# Editing a minibinder against a neutral zinc metallopeptidase

The target was a neutral zinc metallopeptidase from Alphaproteobacteria, or possibly one domain of it. The site combined helical surface with neighbouring loops, including the stretch near the N-terminus, and offered a mix of aromatic, aliphatic and charged side chains.

Target sequence: MTRRFGTPPSPADFEALAHAAFARIPAPFAQHLEGITVHVEEFADEQTLREMEIEDPFQLTGLYHGRSMDIDSVWISGELPPRITLYRQPLLAEWCETEVALEDLVAHVVIHEVGHHFGLSDEDMHALEDGVR

The starting design was a helical minibinder of 82 residues: SAELDRRYAPLYEAIEKMADGDERILELFDKLADAESVEEARRYLREAEEYIKRVLADKPKKKYVLIDAFWKVYARRQDDLQ

All structures and binding outcomes here were computed, not measured. Each candidate was made from the running best, the top design up to that point, and compared with it. Edits were carried forward only where stated.

## Y64D

Tyr64, on the binder's fourth helix, rested against target Phe5. The predicted call on Y64D was far better, and it became the running best.

The aspartate sat against target Gly6 and Pro8 instead. A smaller side chain may have let this N-terminal loop settle more comfortably along the helix.

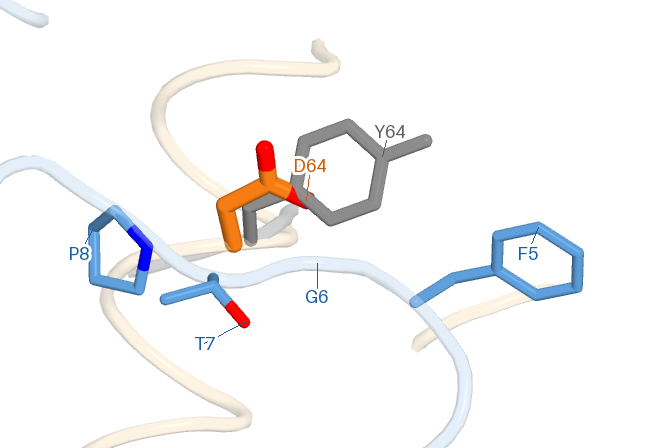
Y64D beside target Phe5, Gly6, Thr7 and Pro8, with the old side chain gray, the new one orange and target residues blue. Here and below, any dashes link polar atoms that lie close in one sampled model; a bond that most other predictions lack is treated as absent in the text.

## V65L + K72Q

Binder Val65 touched target Leu92 and Cys96, while Lys72 lay near the similarly charged target Arg88. Against the target, this variant was predicted to perform worse than the running best.

Leu65 also reached target Pro8 and Trp95, and Gln72 had no steady partner. Binder Asp68 lost a salt bridge to target Arg88. The larger leucine may have disturbed its neighbours' fit, though neither edit was tested alone.

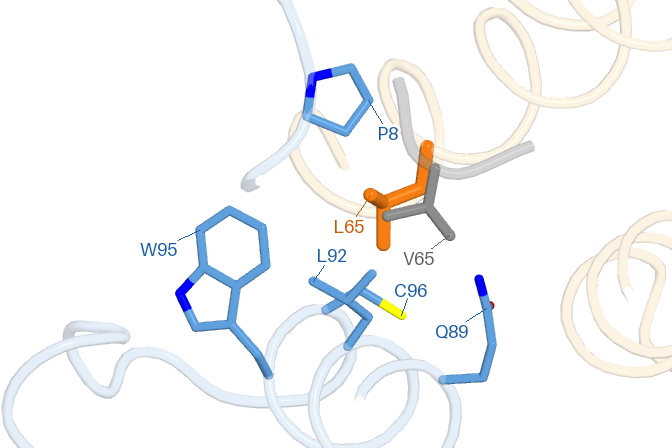
V65L among target Pro8, Leu92, Trp95 and Cys96.

## L45A + R46T + K61F

Leu45 and Arg46, on the binder's third helix, touched target Met1. Binder Lys61 hydrogen-bonded to the backbone of target Trp95 and Thr98 and lay against Trp95 and Cys96. What these edits produced was far weaker predicted binding.

The candidate could not be placed reliably on the target. Phenylalanine cannot make lysine's side-chain hydrogen bonds, which was one possible cause.

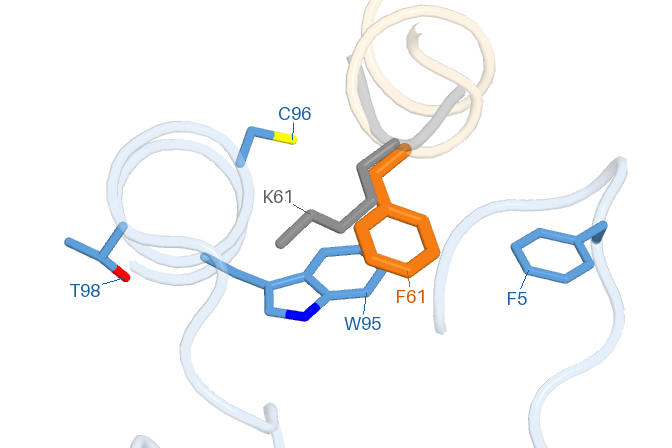
K61F with target Phe5, Trp95, Cys96 and Thr98.

## V65M

Binder Val65, seated against target Leu92 and Cys96, became methionine. Predicted affinity, with the running best as reference, decreased sharply.

The binder adopted a different pose, with Met65 on target Ile54 and Gln59. The original spot probably suited a compact side chain better than a long one.

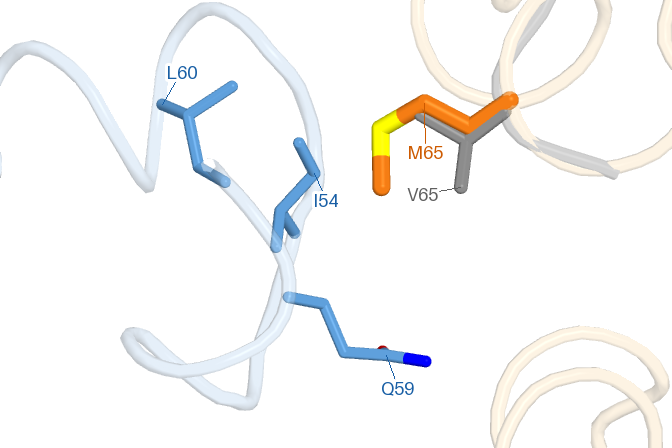
V65M near target Ile54, Gln59 and Leu60, with the old binder laid onto the new pose.

## W71K

A lysine replaced binder Trp71, which lay across target Met1, Thr2 and Arg3. The computed outcome for binding was essentially no change, so the running best stayed.

Lys71 made no lasting contact, while binder Asp64 gained a hydrogen bond to the backbone of target Gly6. Either the tryptophan contributed little or gains elsewhere offset its loss.

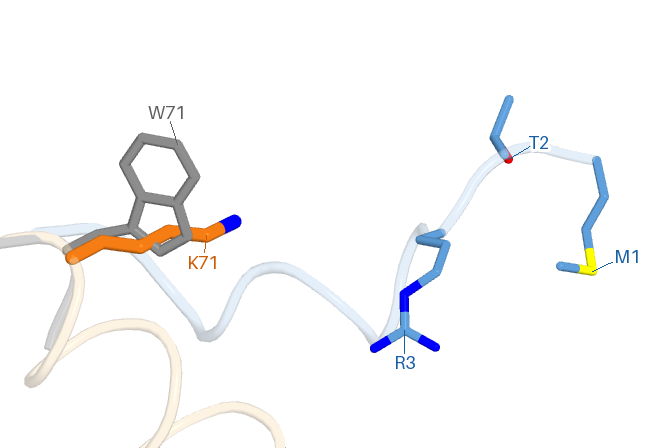
W71K beside target Met1, Thr2 and Arg3.

## D68N + K72R

Binder Asp68 formed salt bridges with target Arg3 and Arg88, and binder Lys72 sat close to that same Arg88. Per the model, the pair of edits probably lowered affinity.

Asn68 still touched target Pro8 but lost the salt bridges, and Arg72 remained near a like charge. Neutralizing an acid among arginines was the likely cost, although the edits were not separated.

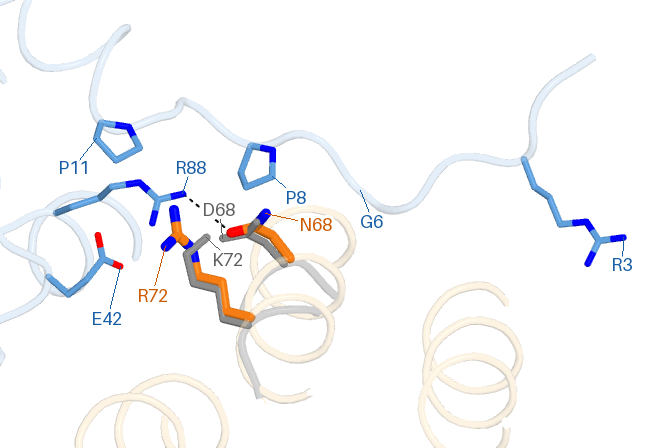
D68N and K72R with target Arg3, Pro8, Glu42 and Arg88.

## K61W + K62H

Binder Lys61 held the backbone of target Trp95 and Thr98, and its neighbour Lys62 paired with target Glu97. The predicted call on K61W + K62H was far worse.

No dependable pose emerged. Exchanging flexible, positive side chains for largely neutral rings plausibly undermined both interactions.

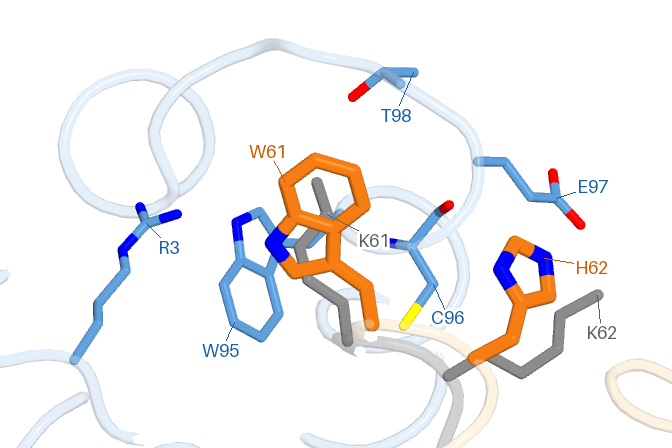
K61W and K62H near target Trp95, Cys96, Glu97 and Thr98.

## K62L

Binder Lys62, the salt-bridge partner of target Glu97, became leucine. In the prediction, this variant performed far worse than the running best.

Leu62 touched target Cys96 instead. That hydrophobic contact apparently could not substitute for a positive charge in the vicinity of the glutamate.

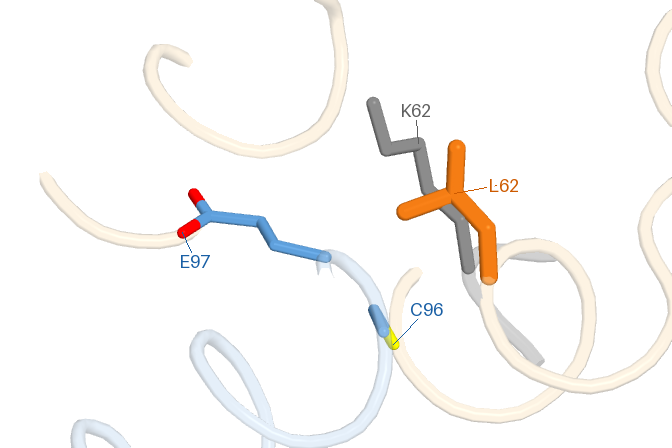
K62L beside target Cys96 and Glu97.

## E36K + K53R

Neither Glu36, in a binder loop, nor Lys53, on the third helix, steadily touched the target in the running best. The edits produced tighter predicted binding, and both were carried forward.

The new side chains had no steady target partners either, so contacts did not explain the gain.

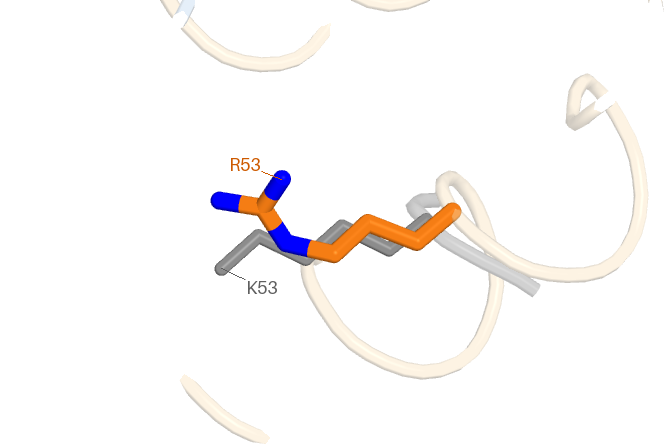
K53R, with no target residue close enough to draw.

## I52A + K62R + D68E

In the binder, Ile52 had no steady target contact, Lys62 paired with target Glu97, and Asp68 bridged target Arg3 and Arg88. Modelled affinity increased following these edits, making this candidate the running best.

Glu68 kept target Pro8 and Arg88, let go of Arg3 and approached the like charge of Glu42. Binder Lys72 gained a salt bridge to that glutamate, and Asp64 reached target Thr7. Ala52 stayed out of contact, while Arg62 only grazed target Cys96 and Glu97, suggesting that a firm salt bridge there was dispensable. The rearranged charge network may have helped, but no single edit could be credited.

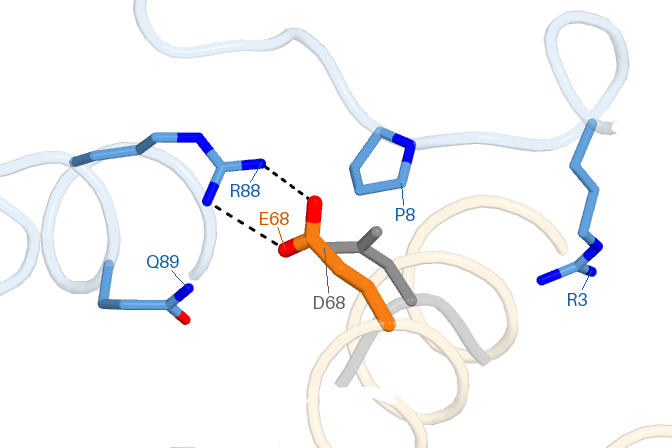
D68E with target Arg3, Pro8, Arg88 and Gln89.

## E68A

An alanine replaced binder Glu68, which touched target Pro8 and paired with Arg88. The predicted outcome for binding was a steep decline.

Ala68 still met Pro8, but the pose shifted and binder Asp64 lost target Thr7. The salt bridge seemed to be worth much more than any relief from repulsion by target Glu42.

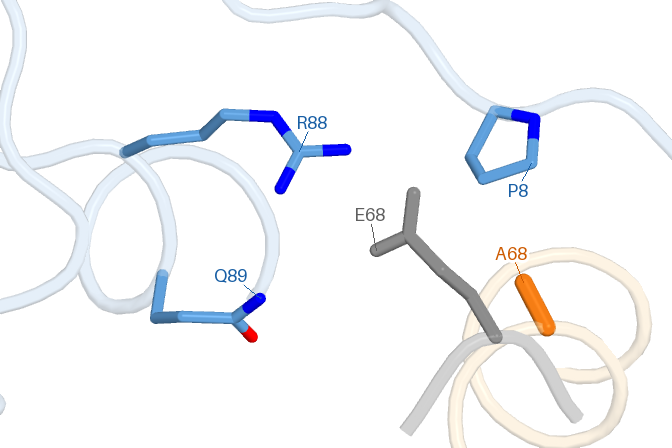
E68A beside target Pro8, Arg88 and Gln89.

## E13L + F70L

Glu13, on the binder's first helix, leaned on target Phe43, while binder Phe70 had no steady target contact. According to the model, E13L + F70L probably lowered affinity a great deal.

The binder found no convincing placement. Leucine might have fitted poorly at Phe43, or losing Phe70 might have unsettled the binder's own packing.

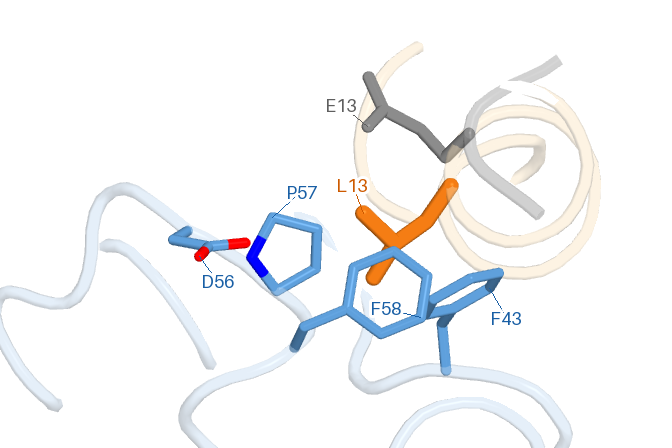
E13L near target Phe43, Pro57 and Phe58, with the variant laid onto the earlier design's pose.

## E13F + A14L + K17Y

Binder Glu13 and Ala14 touched target Phe43, and Lys17 lay against target Phe58 and Ala93. The computed call on these edits was far worse.

There was no trustworthy pose from which to read contacts. An aromatic patch can welcome hydrophobic partners, but this much added bulk may have kept the first helix from lying close.

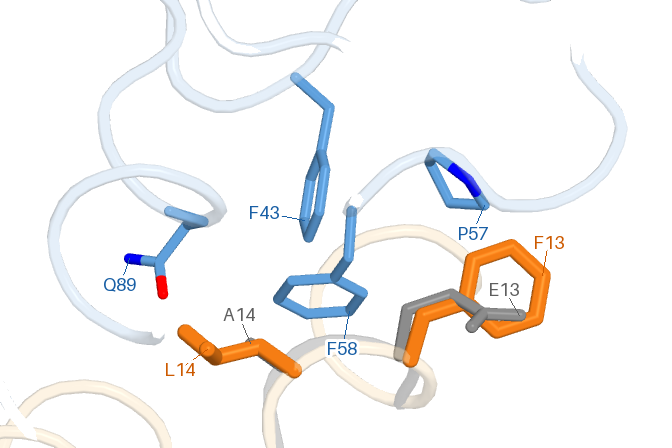
E13F and A14L near target Phe43, Phe58 and Gln89, with the variant laid onto the earlier design's pose.

## D5N

Binder Asp5, early in the first helix, had no regular partner on the target. The D5N variant was predicted to perform on par with the running best and was not kept.

Asn5 likewise made no steady contact, which probably explained the tolerance. Binder Lys17 gained a salt bridge to target Glu97 without evident benefit.

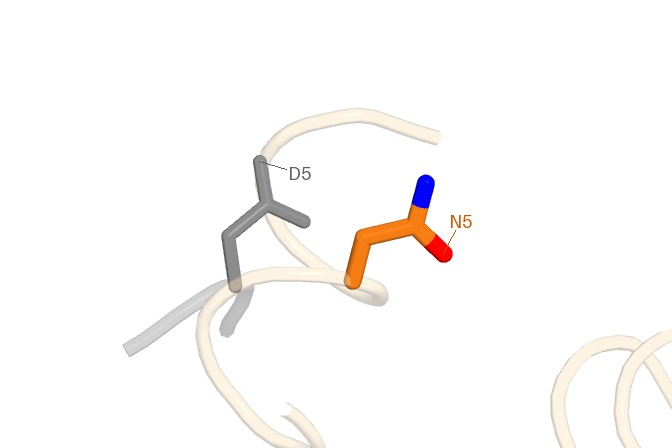
D5N, with no target residue near enough to show.

## K17W + M18W + E68D

Binder Lys17 touched target Phe58 and Ala93, binder Met18 also met Ala93, and Glu68 paired with target Arg88. What the combination produced was weaker modelled binding.

Trp17 kept the same partners, while Trp18 hydrogen-bonded to target Gln89 and covered Leu92, Ala93 and Cys96. Asp68 bridged target Arg3 and Arg88, and the third helix met target Met1. However, binder Pro10, Asp64 and Lys72 lost target Phe43, Thr7 and Glu42, respectively. Those losses may have outweighed the gains, though the edit responsible was unclear.

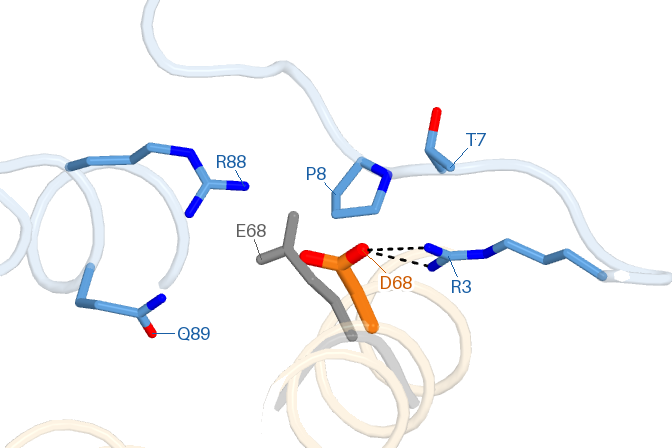
E68D with target Arg3, Thr7, Pro8 and Arg88.

## K61M

Binder Lys61, hydrogen-bonded to the backbone of target Trp95 and Thr98, became methionine. Relative to the running best, expected affinity decreased greatly.

Met61 touched only Trp95, and the pose shifted. Methionine has much of lysine's reach but lacks its charged amine. That amine probably mattered because backbone carbonyls at the end of a helix, as on the target here, are free to accept hydrogen bonds.

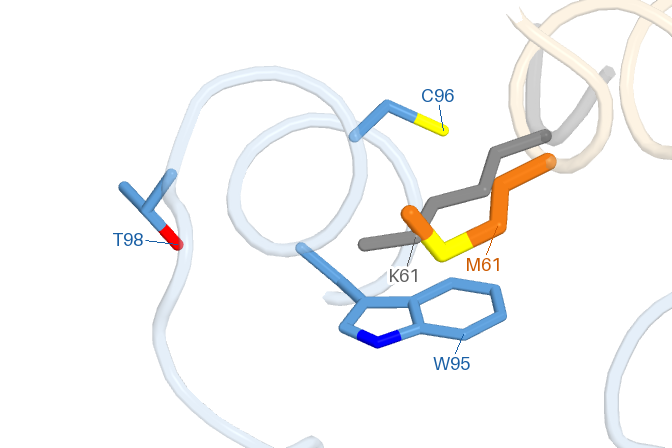
K61M beside target Trp95, Cys96 and Thr98.

## K61G

This edit removed the side chain of binder Lys61, which ran along target Trp95 and Cys96. The modelled outcome for binding was a large decline.

No reliable complex was found. Glycine offers neither the packing nor the amine, and it may also have loosened the binder's helix.

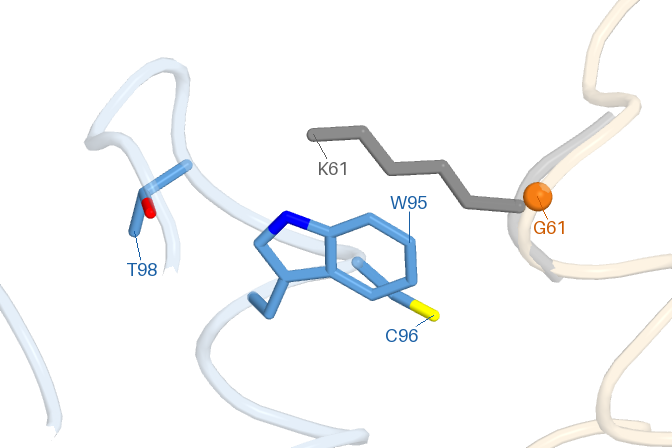
K61G near target Trp95, Cys96 and Thr98, with the variant laid onto the earlier design's pose.

## K61Y

Tyrosine replaced binder Lys61 opposite target Trp95, Cys96 and Thr98. Per the model, K61Y probably lowered affinity severely.

The binder's placement was uncertain. Tyrosine can donate a hydrogen bond, but a neutral hydroxyl on a rigid ring seemed a poor substitute for a flexible, charged tip.

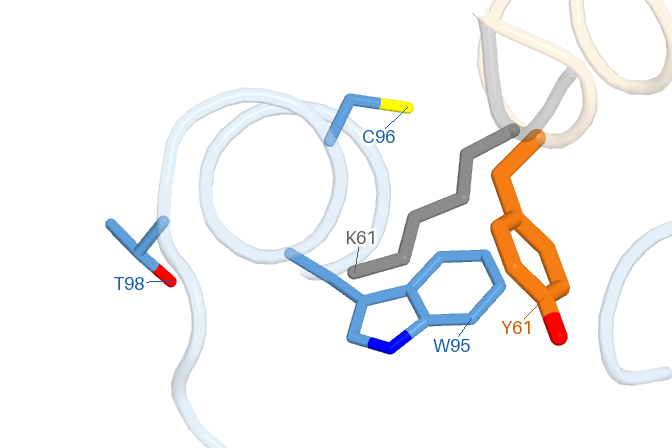
K61Y near target Trp95, Cys96 and Thr98, with the variant laid onto the earlier design's pose.

## E13K + K61T + E68W

Binder Glu13 touched target Phe43, Lys61 held the target backbone at Trp95 and Thr98, and Glu68 paired with target Arg88. The predicted call was far worse.

No credible pose was obtained. Replacing Lys61 or Glu68 alone had already been costly, so both losses probably contributed, while the effect of E13K remained unknown.

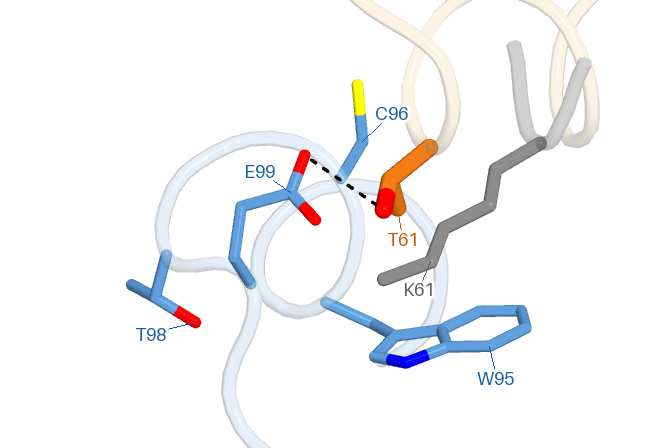
K61T with target Trp95, Cys96, Thr98 and Glu99.

## The overall best design

The best design carried Y64D, E36K + K53R and I52A + K62R + D68E: SAELDRRYAPLYEAIEKMADGDERILELFDKLADAKSVEEARRYLREAEEYARRVLADKPKRKDVLIEAFWKVYARRQDDLQ

It was predicted to bind far better than the start, with a confidently modelled interface formed by its first and fourth helices.

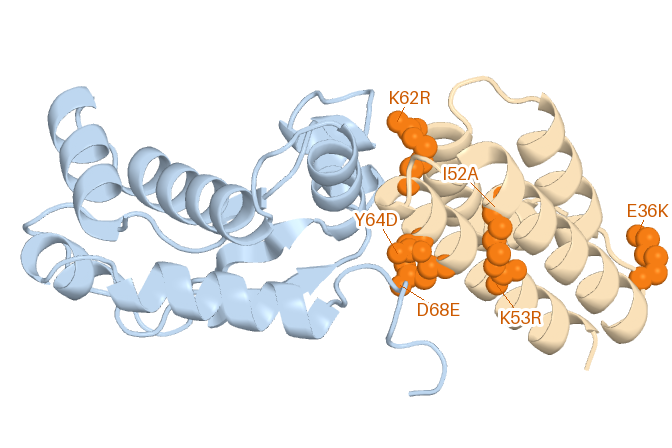
The whole final complex, with the target pale blue, the binder pale orange and side chains that differ from the start as orange spheres.

## What this target wants from a binder

The predictions most clearly favored lysine at binder position 61, bonded to the backbone of target Trp95 and Thr98. Every candidate that replaced it fared far worse. Further along the fourth helix, they favored aspartate over tyrosine at 64, against target Gly6 to Pro8, and a compact valine at 65, against target Leu92 and Cys96.

Among the charges, they favored an acid at binder position 68 facing target Arg88, and a positive residue at 62 near target Glu97. The best design used glutamate and arginine there, with its Lys72 paired to target Glu42. On the first helix, the preference was for the original Pro10, Glu13 and Ala14 on target Phe43, with binder Lys17 and Met18 at the target's Phe58 and Ala93 patch, although edits there came only in combinations.

The predictions argued against replacing Lys61, removing the charge at 62 or 68, lengthening the side chain at 65, or crowding the first helix with large hydrophobic residues, even when that added contacts.